Designing a minibinder against a DUF4404 family protein

The binder covers a mostly helical surface of its target, a DUF4404 family protein from Bacteroidota. The patch spans two helical stretches and the loop between them, and it is rich in charged and polar side chains, with a methionine and a leucine among them.

Target sequence: MDALDLSRRLKVLRRTVEMLQTELRHGHMDDELVRRIDTQLEDGIATDPRSAGLRTQVDVLRESTLTPRPELLRDAIRACDKLKDAIEGVVSALR

Starting binder, 94 residues: GIIYANILAESDDDDLSDGERYEILLNKTKEVVRKYVGQGPKYAVVLKDPELGLTADAYLSSSKEELEKLKEKLKKENPDKMAKFYPINQVFLN

Predicted structure:
Amino acid sequence: MDALDLSRRLKVLRRTVEMLQTELRHGHMDDELVRRIDTQLEDGIATDPRSAGLRTQVDVLRESTLTPRPELLRDAIRACDKLKDAIEGVVSALR
Amino acid sequence: GIIYANILAESDDDDLSDGERYEILLNKTKEVVRKYVGQGPKYAVVLKDPELGLTADAYLSSSKEELEKLKEKLKKENPDKMAKFYPINQVFLN
């Protein structure tokens, strides 16, 4: 996959993470957005060596959302922040 | 029955981040759905655009079962959109 196509996919992934994080800040757990993140990761991002490392952060995020308790929402929000930072790091490296 | 409400948020700001755009949509969703608190409906399904156009569709009912069936139908008919179920009393009172 060329760098432009990967960058576009990473930007779409970042947007989905933003949507999940916004829902979490409003006290909403959204399993559909978690599933969409997984689908986007597996559609080219996880198989490219430049971005394959993002799987670890997506796994952390998914685990933080398995128990939909209000006190655990902060952990999920933090996991979204770390995933966004990792995505931005990959996008910057592609430039 | 099921009550339909269109959610149309507006913004003139071209510099909004994806998170800011989605939050504007969520706040408008809360505004629209709050009008139905105490009016019969107890649950809502909101169908959202993943491209973050500032619109959504809300479907409200007193029947959880009816809305759960609708949610599955909407997911099948709109595979690119996201359908979220909300108990109105729990989520939109704030």

The structures here are computed, and every verdict on binding is a prediction drawn from a modeled interface, not a measurement.

At the start, the binder's first helix lies along target residues Arg15, Met19, Thr22, Glu23 and His26. A binder loop meets the Arg15 end of that stretch, and the binder's fourth strand reaches the target's His28, Asp30, Leu33 and Arg36. Each design makes one change to the parent sequence, meaning the best sequence so far, and is compared with it.

What happens with M82D, in the binder's fourth strand? The change is predicted to be advantageous. Met82 rests against the target's Met19, Leu33 and Arg36, while Asp82 trades that packing for a salt bridge with Arg36. Elsewhere, binder Lys48 loses its salt bridge to target Glu23. Pairing a carboxylate with the arginine appears to outweigh these losses, and M82D becomes part of the parent sequence.

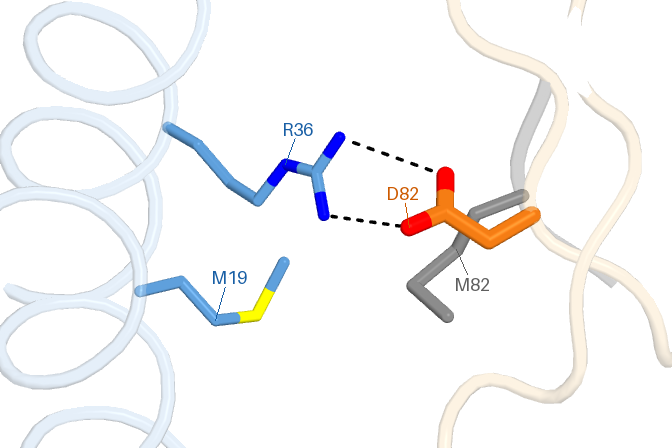
M82D is shown with the old side chain in gray, the new one in orange, and target Met19 and Arg36 in blue. Dashes in these pictures mark polar contacts in a single prediction; the discussion ignores those that don't recur across predictions.

How does Y22M, in the first helix, fare? It is predicted to be very damaging. Binder Tyr22 lies against the target's Met19, Thr22 and Glu23 and forms a hydrogen bond with that glutamate. With methionine here, the binder has no reliable modeled position on the target. Methionine offers neither a flat ring nor a hydroxyl, and either loss could matter. Tyr22 stays.

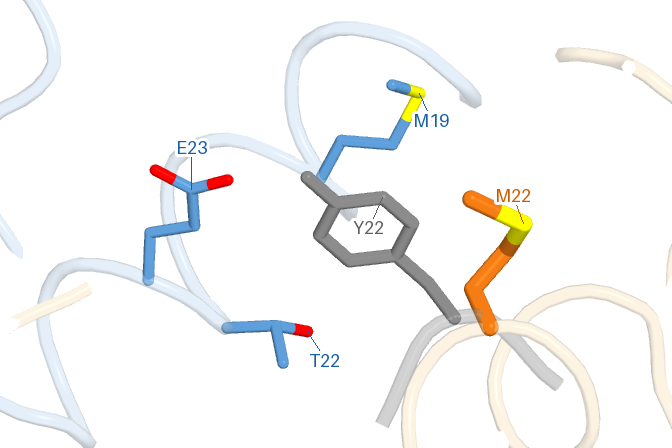
Y22M is shown with target Met19, Thr22 and Glu23.

What does reversing a charge in the same helix with R21E do? The prediction is that it does severe damage. Binder Arg21 has no steady contact with the target, yet the Glu21 design yields no dependable complex. The contacts do not explain this result, and the change is dropped.

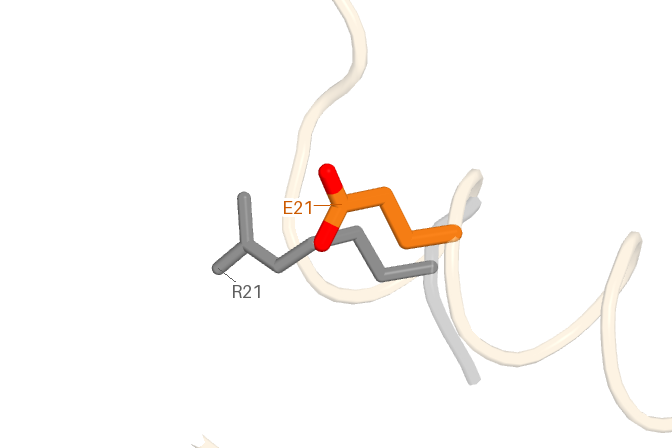
R21E is shown, with no target residue near enough to be drawn.

And L52N, in the binder's loop? This is predicted to be strongly damaging. Leu52 leans on target Arg15 in the parent sequence, and with asparagine no convincing bound arrangement emerges. An arginine has a hydrocarbon stem that can pack against a nonpolar neighbor, and a small polar amide is probably a poor partner for it. The leucine is kept.

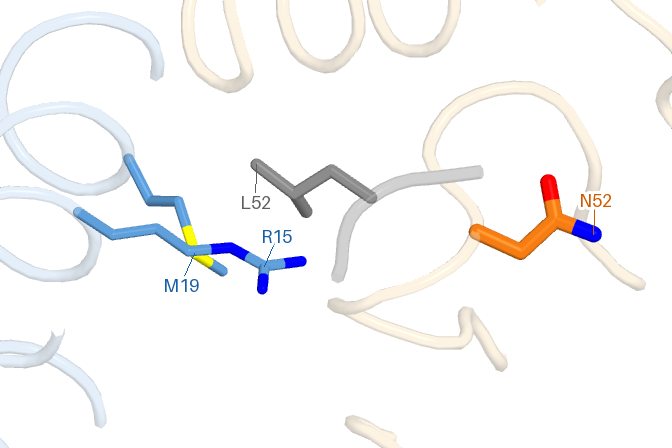
L52N appears beside target Arg15 and Met19.

What comes of adding a side chain to the first helix with G19Y? A large loss in predicted binding follows. Binder Gly19 only grazes the target's Glu18 and Thr22, and the tyrosine design cannot be placed on the target with confidence. There may be too little room for a bulky ring where the helices approach each other, so the parent sequence with its glycine may simply fit better. It stays unchanged.

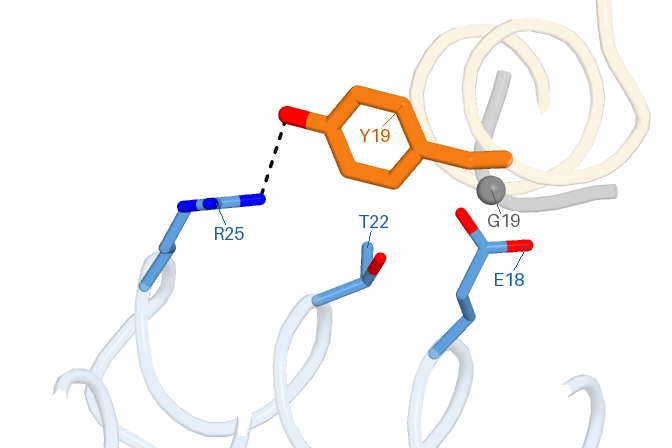
G19Y is drawn with target Glu18, Thr22 and Arg25.

How does K30Q, farther along that helix, compare? It is predicted to be highly damaging. Binder Lys30 lies against target His26 and also hydrogen bonds to it, whereas the glutamine design has no trustworthy bound structure. Glutamine can form hydrogen bonds too, which suggests that lysine's longer reach or its charge matters here. The change is not carried forward.

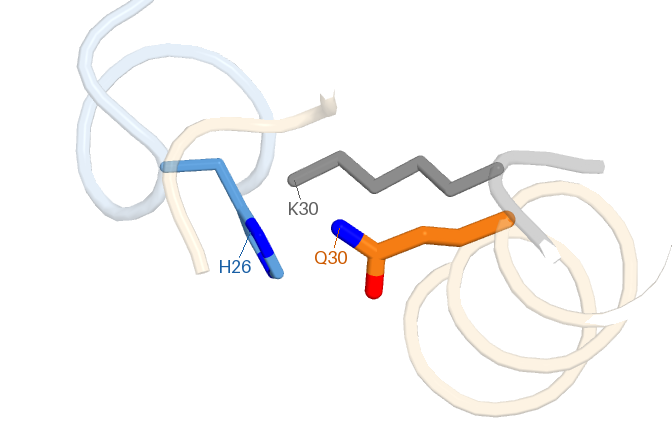
K30Q is shown next to target His26.

What if D18N swaps an acid in the first helix for its amide? Heavy damage is predicted. Binder Asp18 sits against target Arg15, and the Asn18 design gives no clear placement. The two side chains are nearly the same size, so the negative charge near the arginine may be what counts, although the parent sequence shows packing here and no salt bridge. Asp18 remains.

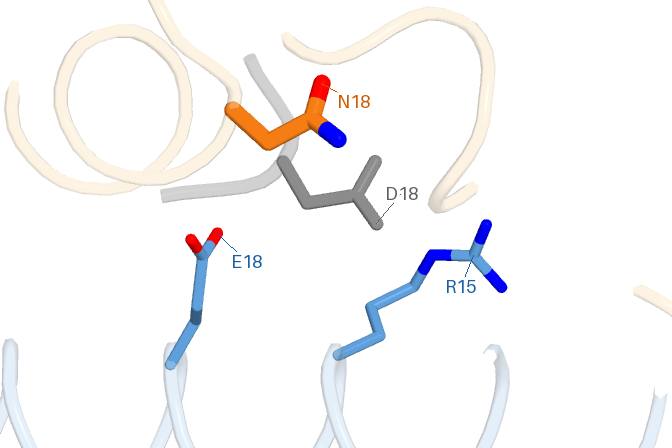
D18N is shown with target Arg15 and Glu18.

What is the effect of shortening a loop acid with E51D? The change is predicted to be very damaging. Binder Glu51 forms a salt bridge with target Arg15, but Asp51 makes no lasting contact with the target. Neighboring Leu52 also loses its packing against Arg15, while binder Tyr86 gains a hydrogen bond to target Glu23. Since the charge is the same, the likely cause is that aspartate falls one methylene group short. The design is set aside.

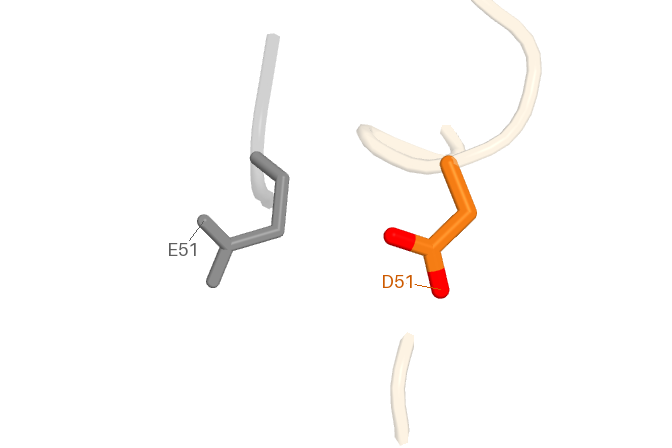
E51D is shown, with no target residue within drawing range.

How does the loop take L52Q? This design is predicted to be severely damaged. In place of the contact between binder Leu52 and target Arg15, there is no reliable complex to inspect. Glutamine is longer than asparagine and fares poorly too, which points to a need for nonpolar character or leucine's particular shape. The parent sequence stands.

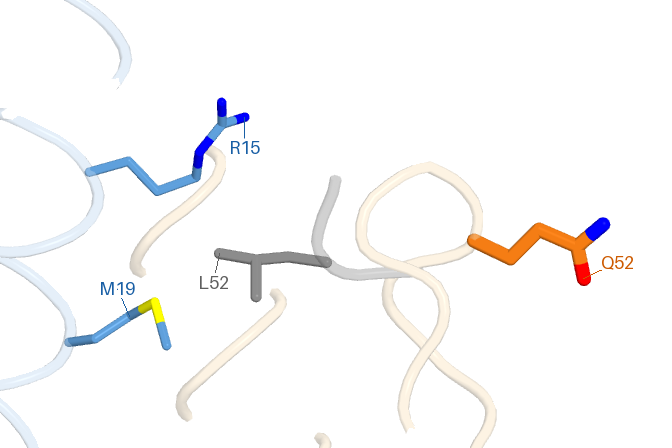
L52Q is drawn with target Arg15 and Met19.

What about K30N, in the first helix? It is predicted to be strongly damaging. Binder Lys30 supplies packing and a hydrogen bond at target His26, and with asparagine the binder's position becomes uncertain. Like glutamine, asparagine is neutral and shorter than lysine, so these designs cannot separate length from charge. Lys30 is retained.

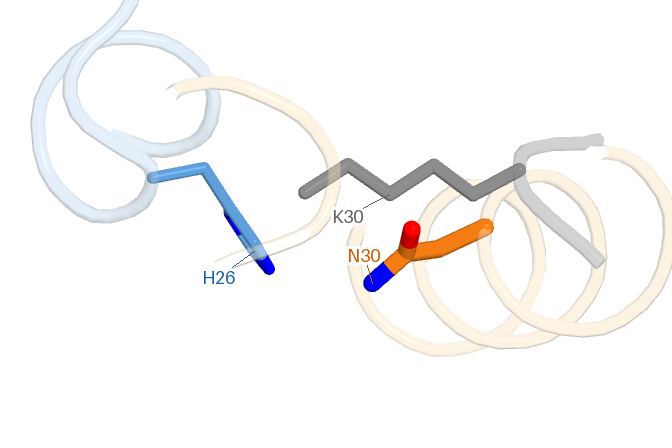
K30N appears with target His26.

Where does L26M, also in the first helix, lead? It is predicted to be highly advantageous. In the parent sequence, binder Leu26 packs only against target His26, whereas Met26 touches both His26 and target Glu23. Other binder residues gain as well: Lys48 recovers its salt bridge to that glutamate, Tyr86 hydrogen bonds to it, and Lys84 settles against target Asp30. The flexible, unbranched methionine plausibly lets the two surfaces fit together more closely. The parent sequence now carries L26M+M82D.

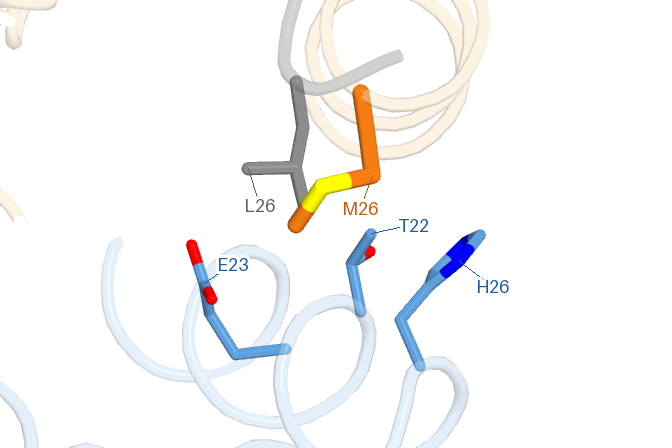
L26M is shown with target Thr22, Glu23 and His26.

What does K30S do to this new parent sequence? It is predicted to be damaging. Binder Ser30 only brushes target His26, where lysine provides both packing and a hydrogen bond. The binder's own Glu23 also loses its hold on His26, and its Leu52 leaves target Met19. In return, binder Met26 reaches target Thr22, binder Asn27 hydrogen bonds to His26, and binder Phe92 forms a backbone-to-backbone hydrogen bond with that histidine. These new contacts apparently do not make up for the losses, and the change is left out.

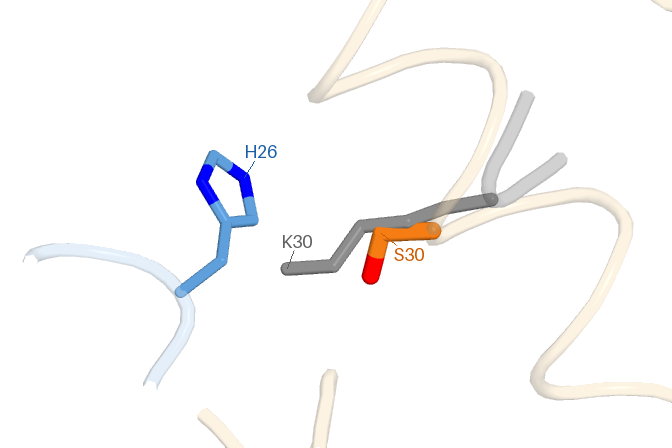
K30S is drawn beside target His26.

What follows from trimming the loop side chain with L52A? The change is predicted to be very damaging. Binder Leu52 now packs against both Arg15 and Met19 of the target, and alanine holds on to neither. Binder Gln90 also loses its hydrogen bond to the backbone of target Gly27. A methyl group is nonpolar but seems too small to span the gap. Leu52 stays.

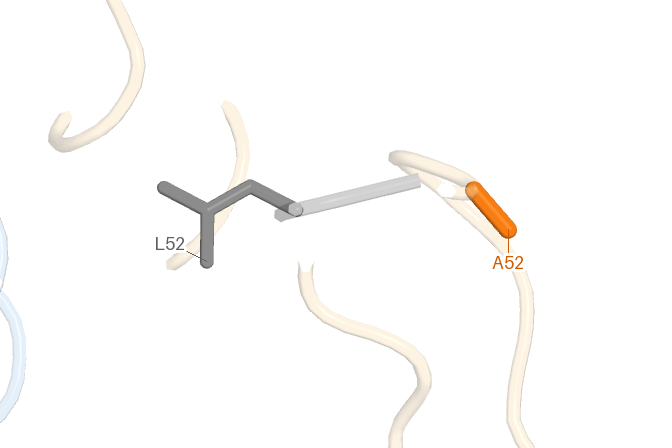
L52A is shown, with no target residue close enough to appear.

And L52V, at the same position? Valine is predicted to be damaging. It makes no steady contact where leucine meets target Arg15 and Met19. Binder Lys30 loses its packing and hydrogen bond with target His26, and the bond from binder Gln90 to target Gly27 disappears. Together with the other replacements here, this suggests that the position needs both nonpolar character and leucine's reach. The parent sequence is unchanged.

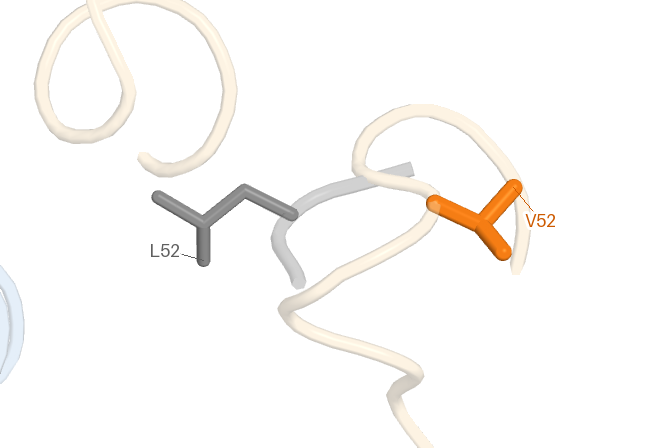
L52V is shown, with no target residue near enough to include.

How does a larger ring in the fourth strand, Y86W, fare? Severe damage is the prediction. Binder Tyr86 lies against the target's Glu23 and His28 and hydrogen bonds to the glutamate, while the tryptophan design finds no convincing position on the target. Tryptophan is bulkier and carries its hydrogen bond donor in a different place, so it may be unable to do both jobs. The tyrosine is kept.

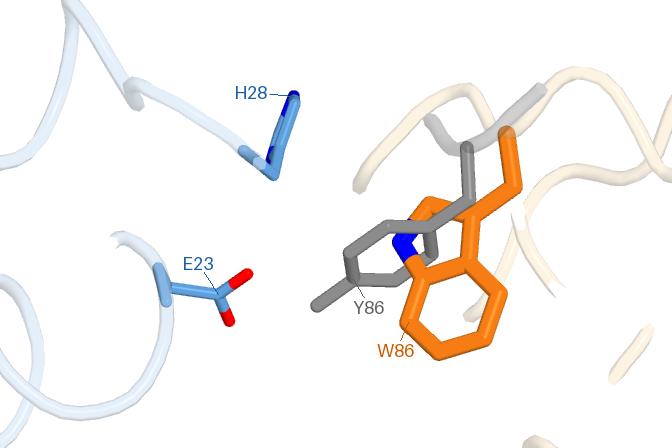
Y86W appears with target Glu23 and His28.

What does Y22L do in the first helix? It is predicted to be highly damaging. Like tyrosine, binder Leu22 touches target Met19 and Thr22, and it adds target Glu18, but the packing and hydrogen bond with target Glu23 are gone. Binder Asp18, Leu52 and Gln90 also lose their contacts with target Arg15, Met19 and Gly27, respectively. As with methionine, a nonpolar side chain alone seems unable to replace the ring and its hydroxyl. The change is discarded.

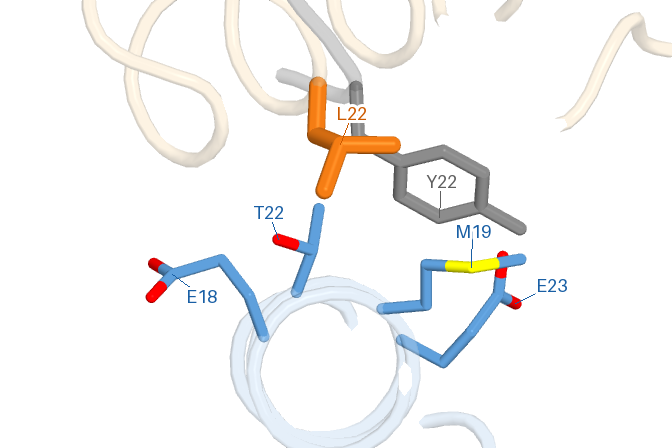
Y22L is shown with target Glu18, Met19, Thr22 and Glu23.

The best design overall is L26M+M82D. It is predicted to bind far better than the starting binder, and its interface is modeled with confidence.

Final sequence: GIIYANILAESDDDDLSDGERYEILMNKTKEVVRKYVGQGPKYAVVLKDPELGLTADAYLSSSKEELEKLKEKLKKENPDKDAKFYPINQVFLN

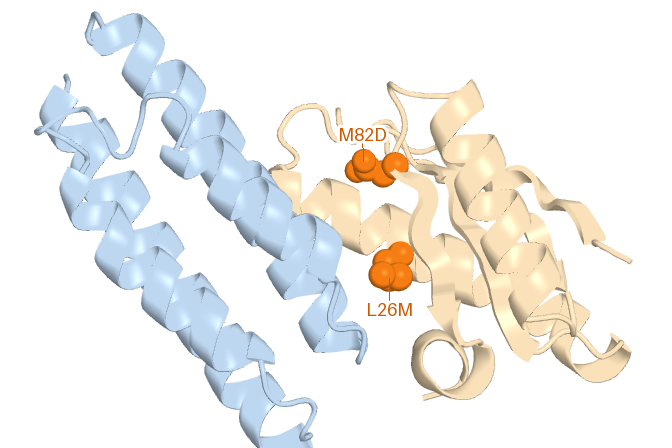
The whole final complex is shown with the target in pale blue, the binder in pale orange, and the side chains changed by L26M+M82D as orange spheres.

What does this target want from a binder? The predictions favor surrounding target Glu23 with complementary side chains: binder Tyr22 and Tyr86 for ring packing and hydrogen bonds, Lys48 for a salt bridge, and a flexible Met26 that also reaches target His26. That histidine is further held by the binder's Glu23 and its long, charged Lys30. At target Arg15, the favored binder residues are an acidic Asp18, a Glu51 long enough to form a salt bridge, and a nonpolar Leu52 that also meets target Met19. Opposite target Arg36, binder Asp82 is preferred to methionine. Nearby, binder Lys84 pairs with target Asp30 and Glu32, and binder Phe85, Gln90 and Val91 contact the target loop at Gly27 and His28, although these positions, like binder Lys48 and Glu23, are not varied here.

The predictions argue against replacing Tyr22 with an aliphatic residue, enlarging Tyr86 or Gly19, shortening Glu51, neutralizing Asp18, giving position 30 a shorter neutral side chain, or making position 52 smaller or polar. They also disfavor reversing the charge of binder Arg21, even though it has no steady contact with the target.